# Mutating a nanobody against YcgZ

The target was the two-component-system connector protein YcgZ from Pantoea.

Target sequence: MQIKIFSIKPSGNGQLFLKKQALISEKEALGSLVTEILTNGKPLSRKTLCLEVLNKLDGNEDVNEKMIYNSIFKKLLGG

Starting nanobody, numbered sequentially along the chain: QVQLVESGGGVVQAGGSLRLSCAASGSLSDNALVAWYRQAPGNVRRLVAAISLRNGITNYEDSVRGRFTISRDNAENTVSLQMNSLKPEDTAIYYCNVMIFPEDSDRIIESWGQGTQVTVSS

Predicted starting complex, target first:
Amino acid sequence: MQIKIFSIKPSGNGQLFLKKQALISEKEALGSLVTEILTNGKPLSRKTLCLEVLNKLDGNEDVNEKMIYNSIFKKLLGG
Amino acid sequence: QVQLVESGGGVVQAGGSLRLSCAASGSLSDNALVAWYRQAPGNVRRLVAAISLRNGITNYEDSVRGRFTISRDNAENTVSLQMNSLKPEDTAIYYCNVMIFPEDSDRIIESWGQGTQVTVSS
């Protein structure tokens, strides 16, 4: 079943919606990483963020999670 | 301390290929992340591609996806960047970077190569 919201046509509107959803999911994932680091008593740093992202990616077969964490990783590496 | 030497740069026609190599002077641990960055004239140094030596996870800048491939060569101390379908916009100095995440420290140990020039002519 395909869900369309107010669009019979434009991939443009759908592309904007998907980009907005991806940004929300990335922000939520980053917030979760930060919260996990801090509640585990670790300092918040580029190192701890990179290591936590690599831990989330290790053995992960969920395409959506991999996309989100790879996007975060790219930003941490300066991409 | 890890010393890095890049090689494989040069001048190539648009549409051509080059293979860059980054050789490390010592053994790289599985806790290392190896990346290629590039810096075009008048621009900041930007990420091109990265590979985690722990689990082989790769990451690519959007403008190079499908054209460039980062890989660990059979010699475990070498990481390569295969660059296909080169464009004039790929002209830059390419730098190898290694980040090591020591388990007994909260520091990142980072090393940079000296850079290798890639020039893509029309």

All structures, and all judgments of whether a mutation helped, hurt or preserved binding, were computed rather than measured.

## Contacts across the CDR loops

Step 1 made N59D in the binder's CDR2, where Asn59 hydrogen-bonded to the backbone of target Asn70 and rested against target Lys74. The mutation was predicted to impair binding. It yielded no reliable pose, but aspartate lacks asparagine's amide donor, so it may have been unable to keep the backbone bond.

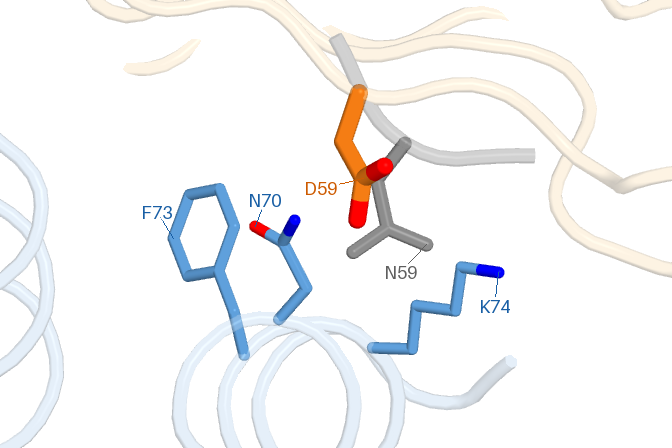
N59D, with the old side chain in gray, the new one in orange, and target Asn70, Phe73 and Lys74 in blue. Each close-up shows one of several predicted models, with close polar atoms joined by dashes; the discussion ignores those that don't recur across predictions.

Step 2 paired L33S in CDR1 with F101V in CDR3. Leu33 had lain against target Phe73 and Leu77, and Phe101 against target Lys47, Cys50 and Leu51. By the model, this variant was far less likely to bind. Its placement was uncertain; both mutations removed nonpolar surface, a plausible cost that could not be divided between them.

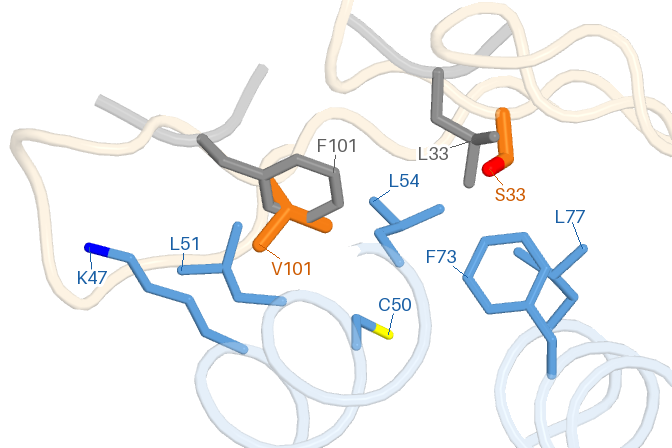
L33S and F101V with target Lys47, Cys50, Leu51, Leu54, Phe73 and Leu77.

Step 3, R54Y, replaced the CDR2 arginine that formed a salt bridge with target Asp58. The result was far inferior by the score. No dependable complex emerged, though the likely cause was that neutral tyrosine could not replace the charge pairing.

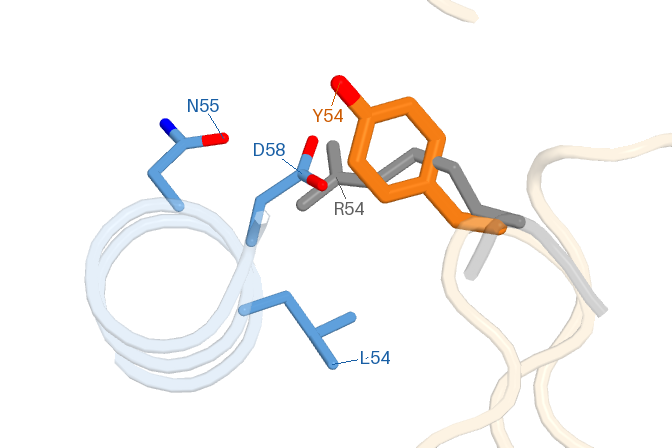
R54Y laid onto the earlier design's pose, with target Leu54, Asn55 and Asp58.

Step 4 combined P102Q and I108Y in CDR3. The backbone of Pro102 had hydrogen-bonded to target Lys47, while Ile108 leaned on target Arg46 and Lys47. Binding was predicted to be impaired. Without a trustworthy pose, a loop loosened by losing proline and crowding by tyrosine both remained guesses.

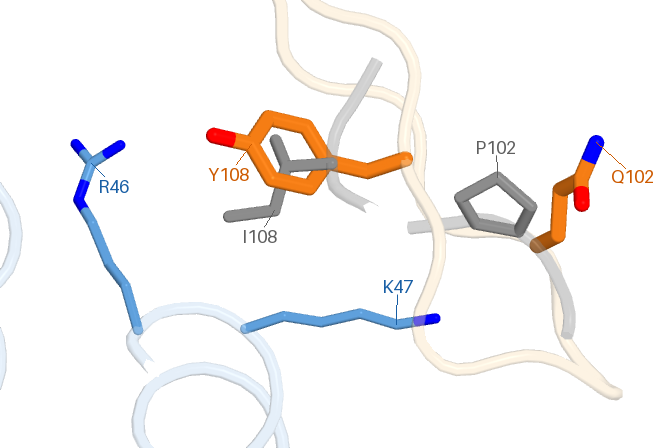
P102Q and I108Y laid onto the earlier design's pose, with target Arg46 and Lys47.

Step 5 introduced F101W and D106S, also in CDR3. Phe101 had covered target Lys47, Cys50 and Leu51, whereas Asp106 only grazed target Pro43 and Lys47. By the score, the pair was inferior to the starting design. The variant could not be placed reliably, so it was unclear whether the larger ring or the lost charge mattered.

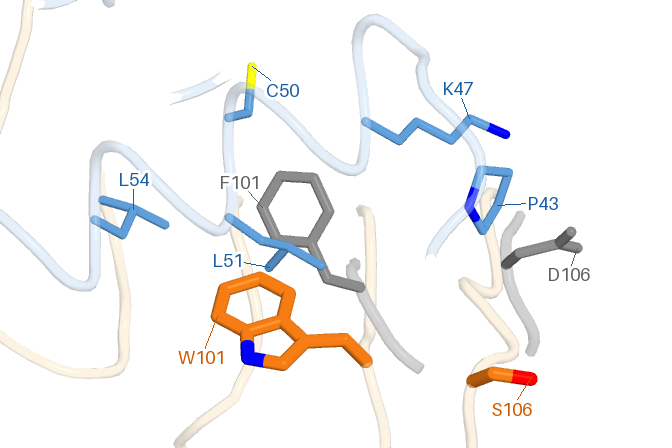
F101W and D106S beside target Pro43, Lys47, Cys50, Leu51 and Leu54.

Step 6 tried R54I with D106N, changing the salt-bridge partner of target Asp58 and the aspartate near target Pro43 and Lys47. A large impairment of binding was predicted. There was no credible pose to inspect, but the resemblance to R54Y suggested a need for the arginine, without excluding a cost from D106N.

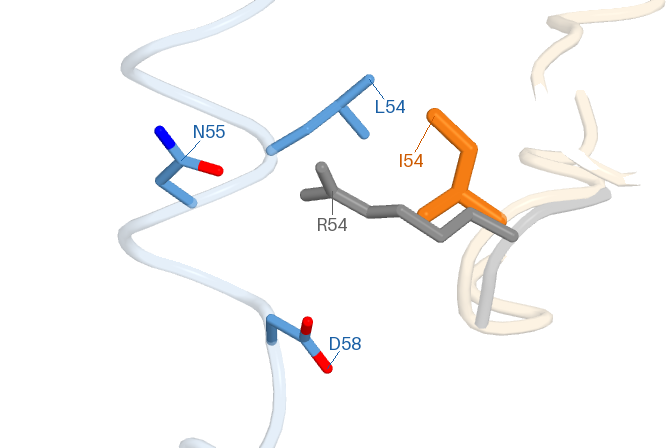
R54I laid onto the earlier design's pose, with target Leu54, Asn55 and Asp58.

Step 7 made L33D alone, at the leucine that contacted target Phe73 and Leu77. The model rated this variant far less likely to bind, and the starting design remained the incumbent, the best so far. Although the geometry was unresolved, burying a carboxylate against nonpolar side chains would be expected to carry a heavy desolvation cost.

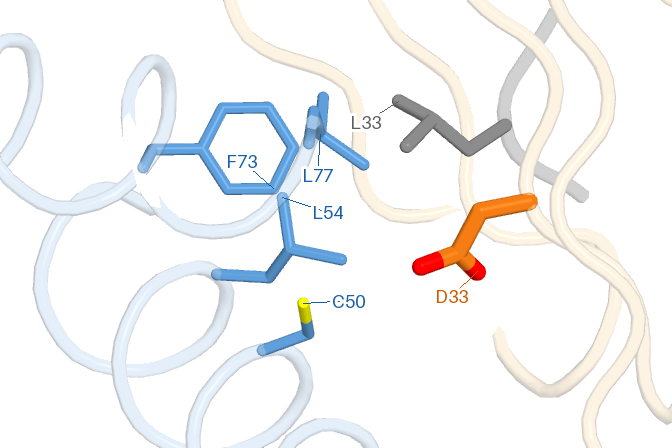
L33D with target Cys50, Leu54, Phe73 and Leu77.

## The target helix from Asn70 to Leu77

Step 8, N59T, returned to the asparagine that met the backbone of target Asn70 and lay against target Lys74. The mutation was predicted to improve binding greatly, and the variant became the incumbent. Thr59 hydrogen-bonded to target Asn70 and contacted both Phe73 and Lys74. Nearby, the backbone of binder Thr58 gained a hydrogen bond to target Asn70, and binder Ile57 reached target Leu54. Threonine probably suited this mixed surface by offering a hydroxyl and a methyl group in one compact side chain.

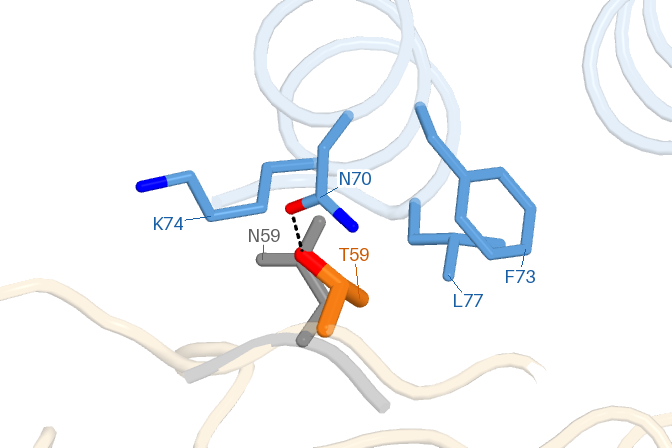
N59T against target Asn70, Phe73, Lys74 and Leu77.

Step 9 applied L33V to the CDR1 leucine resting on target Phe73 and Leu77. It was superior by the score and was carried forward. Val33 touched the same residues, so the contacts did not explain the gain. Together with the serine and aspartate variants, it suggested that this position needed nonpolar character more than length.

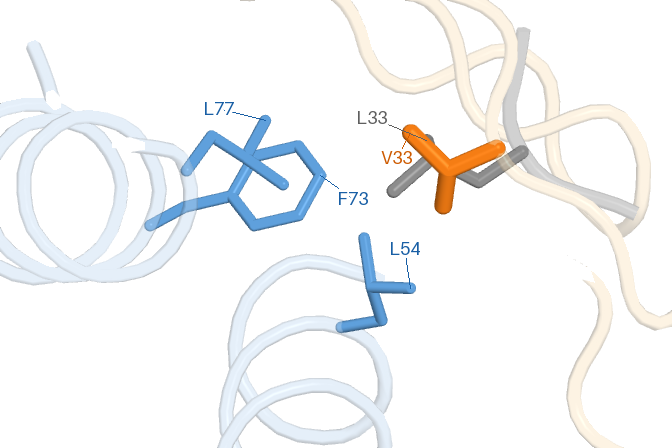
L33V near target Leu54, Phe73 and Leu77.

## The target surface from Lys47 to Asp58

Step 10 joined N55A in CDR2 to S105P in CDR3. Binder Asn55 had hydrogen-bonded to the backbone of target Leu54 and contacted target Asp58; the Ser105 backbone had bonded to target Lys47. The pair proved far inferior by the score. Ala55 merely brushed target Asp58, and Pro105 skimmed target Lys42 and Thr48. Binder Ser52 and Ile57 left target Leu54, and binder Val33 shifted to it from target Leu77. Binder Arg54 recovered its salt bridge to target Asp58, absent in the incumbent, but the lost hydrogen bonds and packing probably outweighed this.

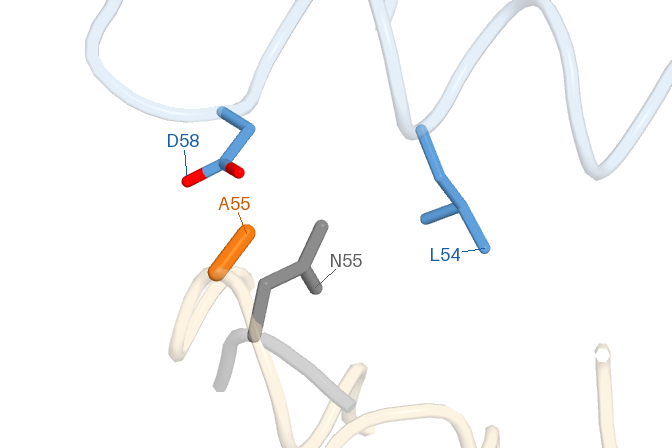
N55A beside target Leu54 and Asp58.

Step 11 made N55I and S105R, at the same asparagine beside target Leu54 and Asp58 and the same serine bonded to target Lys47. This variant was more likely to bind, by the model, and both mutations entered the incumbent. Ile55 lay across target Leu54, Leu57 and Asp58, while Arg105 kept the backbone bond. Salt bridges formed from binder Arg54 to target Asp58 and from binder Glu110 to target Arg46, and binder Asp106 hydrogen-bonded to target Ser45. Binder Val33 lost target Leu77, and binder Ile57 lost target Leu54. Covering the leucines with isoleucine was a plausible benefit, though this step alone could not separate the mutations.

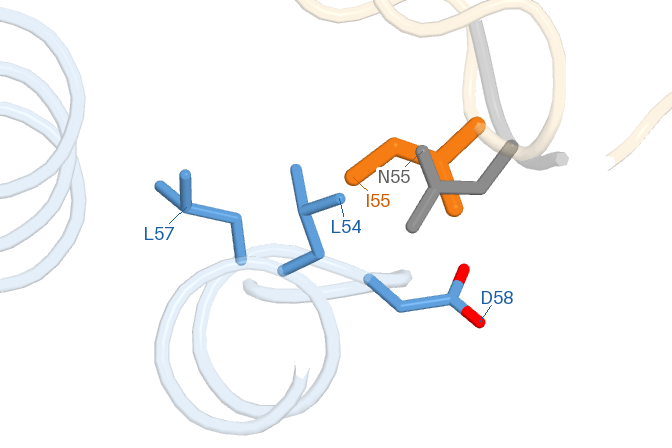
N55I with target Leu54, Leu57 and Asp58.

## CDR2 and CDR3 side chains

Step 12, A50G, removed the methyl group of a CDR2 alanine in marginal contact with target Leu77. Predicted binding was essentially unchanged, and the incumbent kept Ala50. Gly50 was similarly peripheral, and binder Val33 regained target Leu77 without evident benefit. The methyl group seemed to contribute little.

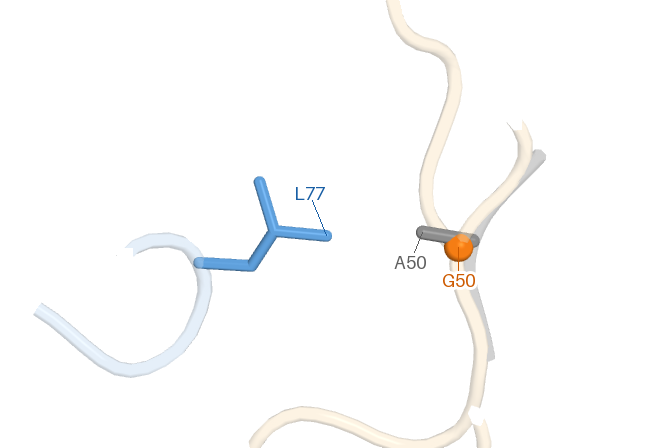
A50G next to target Leu77.

Step 13 made T59W, at the threonine that bonded to target Asn70 and sat against Phe73 and Lys74. By the model, binding became less likely. Trp59 preserved those contacts and even reached target Leu54. However, binder Ser52 lost target Leu54, binder Arg54 lost its salt bridge, and binder Thr58 lost its backbone bond to target Asn70. The bulky ring appeared to make its contacts at its neighbours' expense.

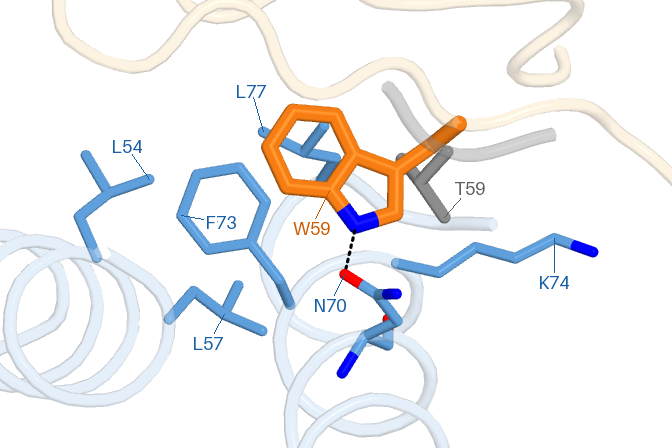
T59W among target Leu54, Leu57, Asn70, Phe73, Lys74 and Leu77.

Step 14 combined I55L and I108F. Ile55 had contacted target Leu54, Leu57 and Asp58, and Ile108 target Arg46 and Lys47. The variant was inferior to the incumbent by the score. Leu55 no longer reached target Leu57, while Phe108 kept the same partners. Also gone were the links from binder Arg54, Asp106 and Glu110 to target Asn55, Ser45 and Arg46, respectively. Both replacements were hydrophobic, so shape probably mattered at one or both sites.

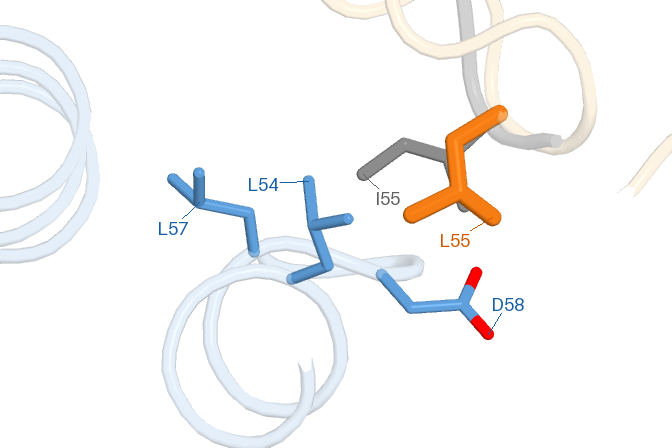
I55L with target Leu54, Leu57 and Asp58.

Step 15, R105S, restored the original serine where the arginine's backbone had bonded to target Lys47. The model found it about equally likely to bind, and Arg105 stayed. The backbone bond survived, while binder Asp106 lost its bond to target Ser45 and binder Arg65 no longer sat near the like charge of target Lys74. Because this variant retained Ile55, it pointed to N55I as the main source of the gain in step 11.

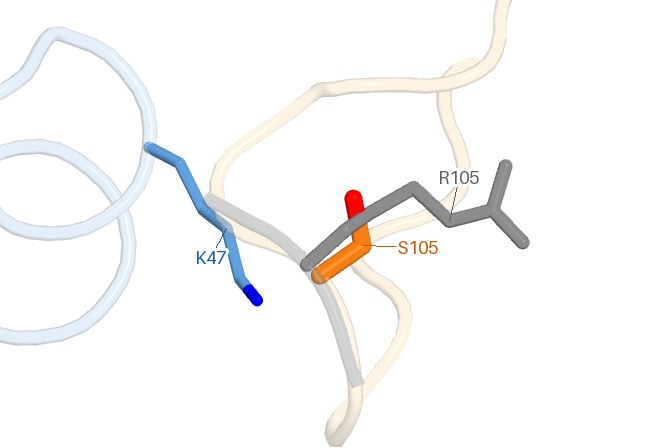
R105S beside target Lys47.

Step 16 tried T59Y, again replacing the threonine that met target Asn70, Phe73 and Lys74. It was predicted to impair binding severely. Tyr59 hydrogen-bonded to and lay against target Lys74 but gave up Asn70 and Phe73. Binder Ser52, Thr58 and Asp106 lost contacts with target Leu54, Asn70 and Pro43, respectively, although binder Arg54 gained target Leu54 and binder Val33 regained target Leu77. As with tryptophan, a large ring probably displaced CDR2, and tyrosine's failure to hold target Asn70 and Phe73 may explain its greater cost.

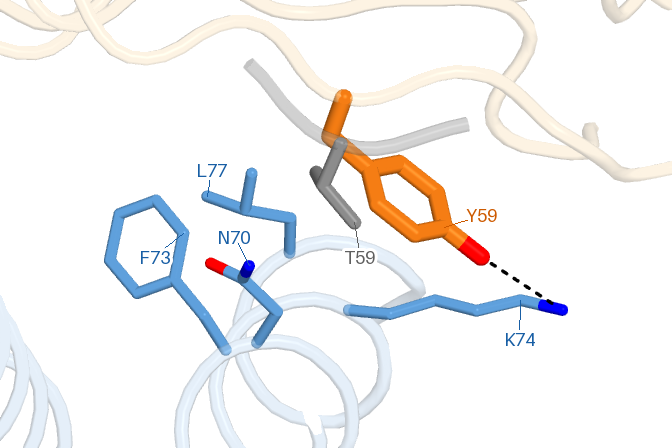
T59Y against target Asn70, Phe73, Lys74 and Leu77.

Step 17 paired P102Y with D106E. The Pro102 backbone had bonded to target Lys47, while Asp106 rested on target Pro43 and bonded to target Ser45. The score placed this variant below the incumbent. Neither new residue held a consistent target contact. Binder Met99 gained target Lys47 and binder Arg54 gained target Leu54, but binder Thr58 and Thr59 lost their bonds to target Asn70, and binder Leu47 left target Lys74. Altering CDR3 seemed to have shifted the wider interface.

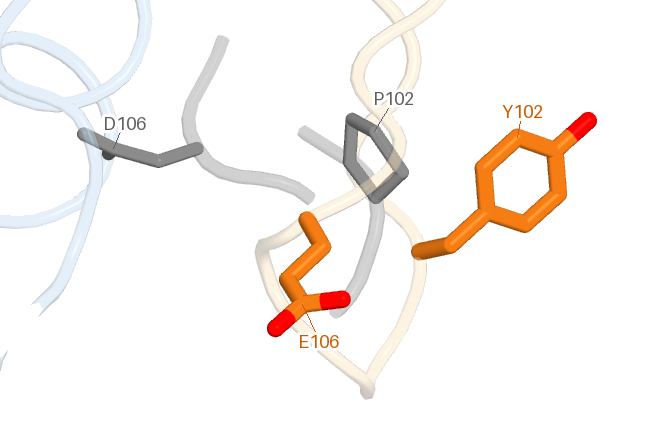
P102Y and D106E, with the old binder laid onto the new pose and no target residue close enough to draw.

Step 18 made D106N and R107N. Asp106 had engaged target Pro43 and Ser45, whereas Arg107 only glanced off target Lys47. Together they were predicted to impair binding. Asn106 kept just a faint contact with target Pro43, and Asn107 had no lasting partner. Binder Tyr37 and Arg54 added contacts with target Leu77 and Leu54, but binder Leu47, Ile55 and Thr58 lost theirs with target Lys74, Leu54 and Asn70, respectively. Removing these charges may have reshaped the loop and tilted the binder, though neither mutation was tested alone.

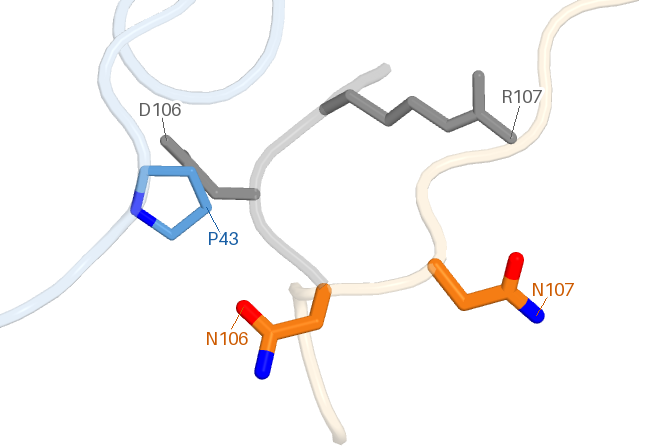
D106N and R107N near target Pro43, with the old binder laid onto the new pose.

## The whole interface

The best design was the incumbent from step 11, carrying L33V, N55I, N59T and S105R. By the model, it was far more likely to bind than the starting nanobody, and its interface was predicted with confidence.

Final sequence: QVQLVESGGGVVQAGGSLRLSCAASGSLSDNAVVAWYRQAPGNVRRLVAAISLRIGITTYEDSVRGRFTISRDNAENTVSLQMNSLKPEDTAIYYCNVMIFPEDRDRIIESWGQGTQVTVSS

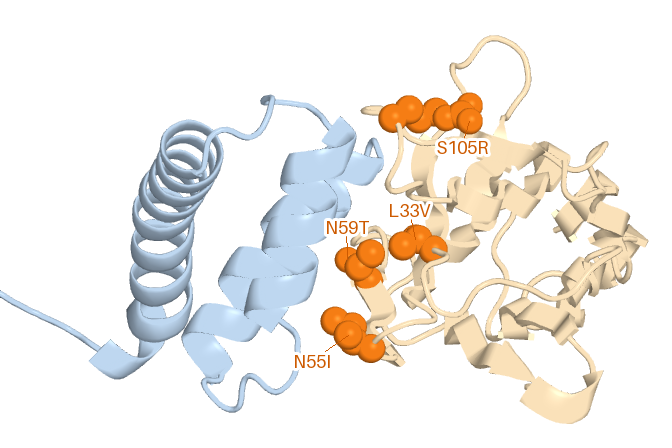
The final complex, with the target in pale blue, the binder in pale orange and the side chains that differ from the start as orange spheres.

Against YcgZ, the predictions favored compact, beta-branched binder side chains on the target's helices: threonine at 59 for target Asn70, Phe73 and Lys74, valine at 33 for target Phe73, and isoleucine at 55 for target Leu54 and Leu57. They also favored keeping binder Arg54 opposite target Asp58. Binder Phe101, Pro102, Asp106 and Ile108, around target Pro43 to Leu51, seemed best retained, although they were only mutated in pairs. Framework residues Tyr37, Leu47, Tyr60 and Asp62 held the region around target Lys74 and Leu77 but went untested. Binder position 50 accepted alanine or glycine, and 105 serine or arginine.

The predictions argued against aspartate at binder positions 33 and 59, large aromatic rings at 59, and uncharged replacements at 54. They also disfavored every variant that gave up the backbone hydrogen bond between binder Thr58 and target Asn70, even when new contacts formed elsewhere.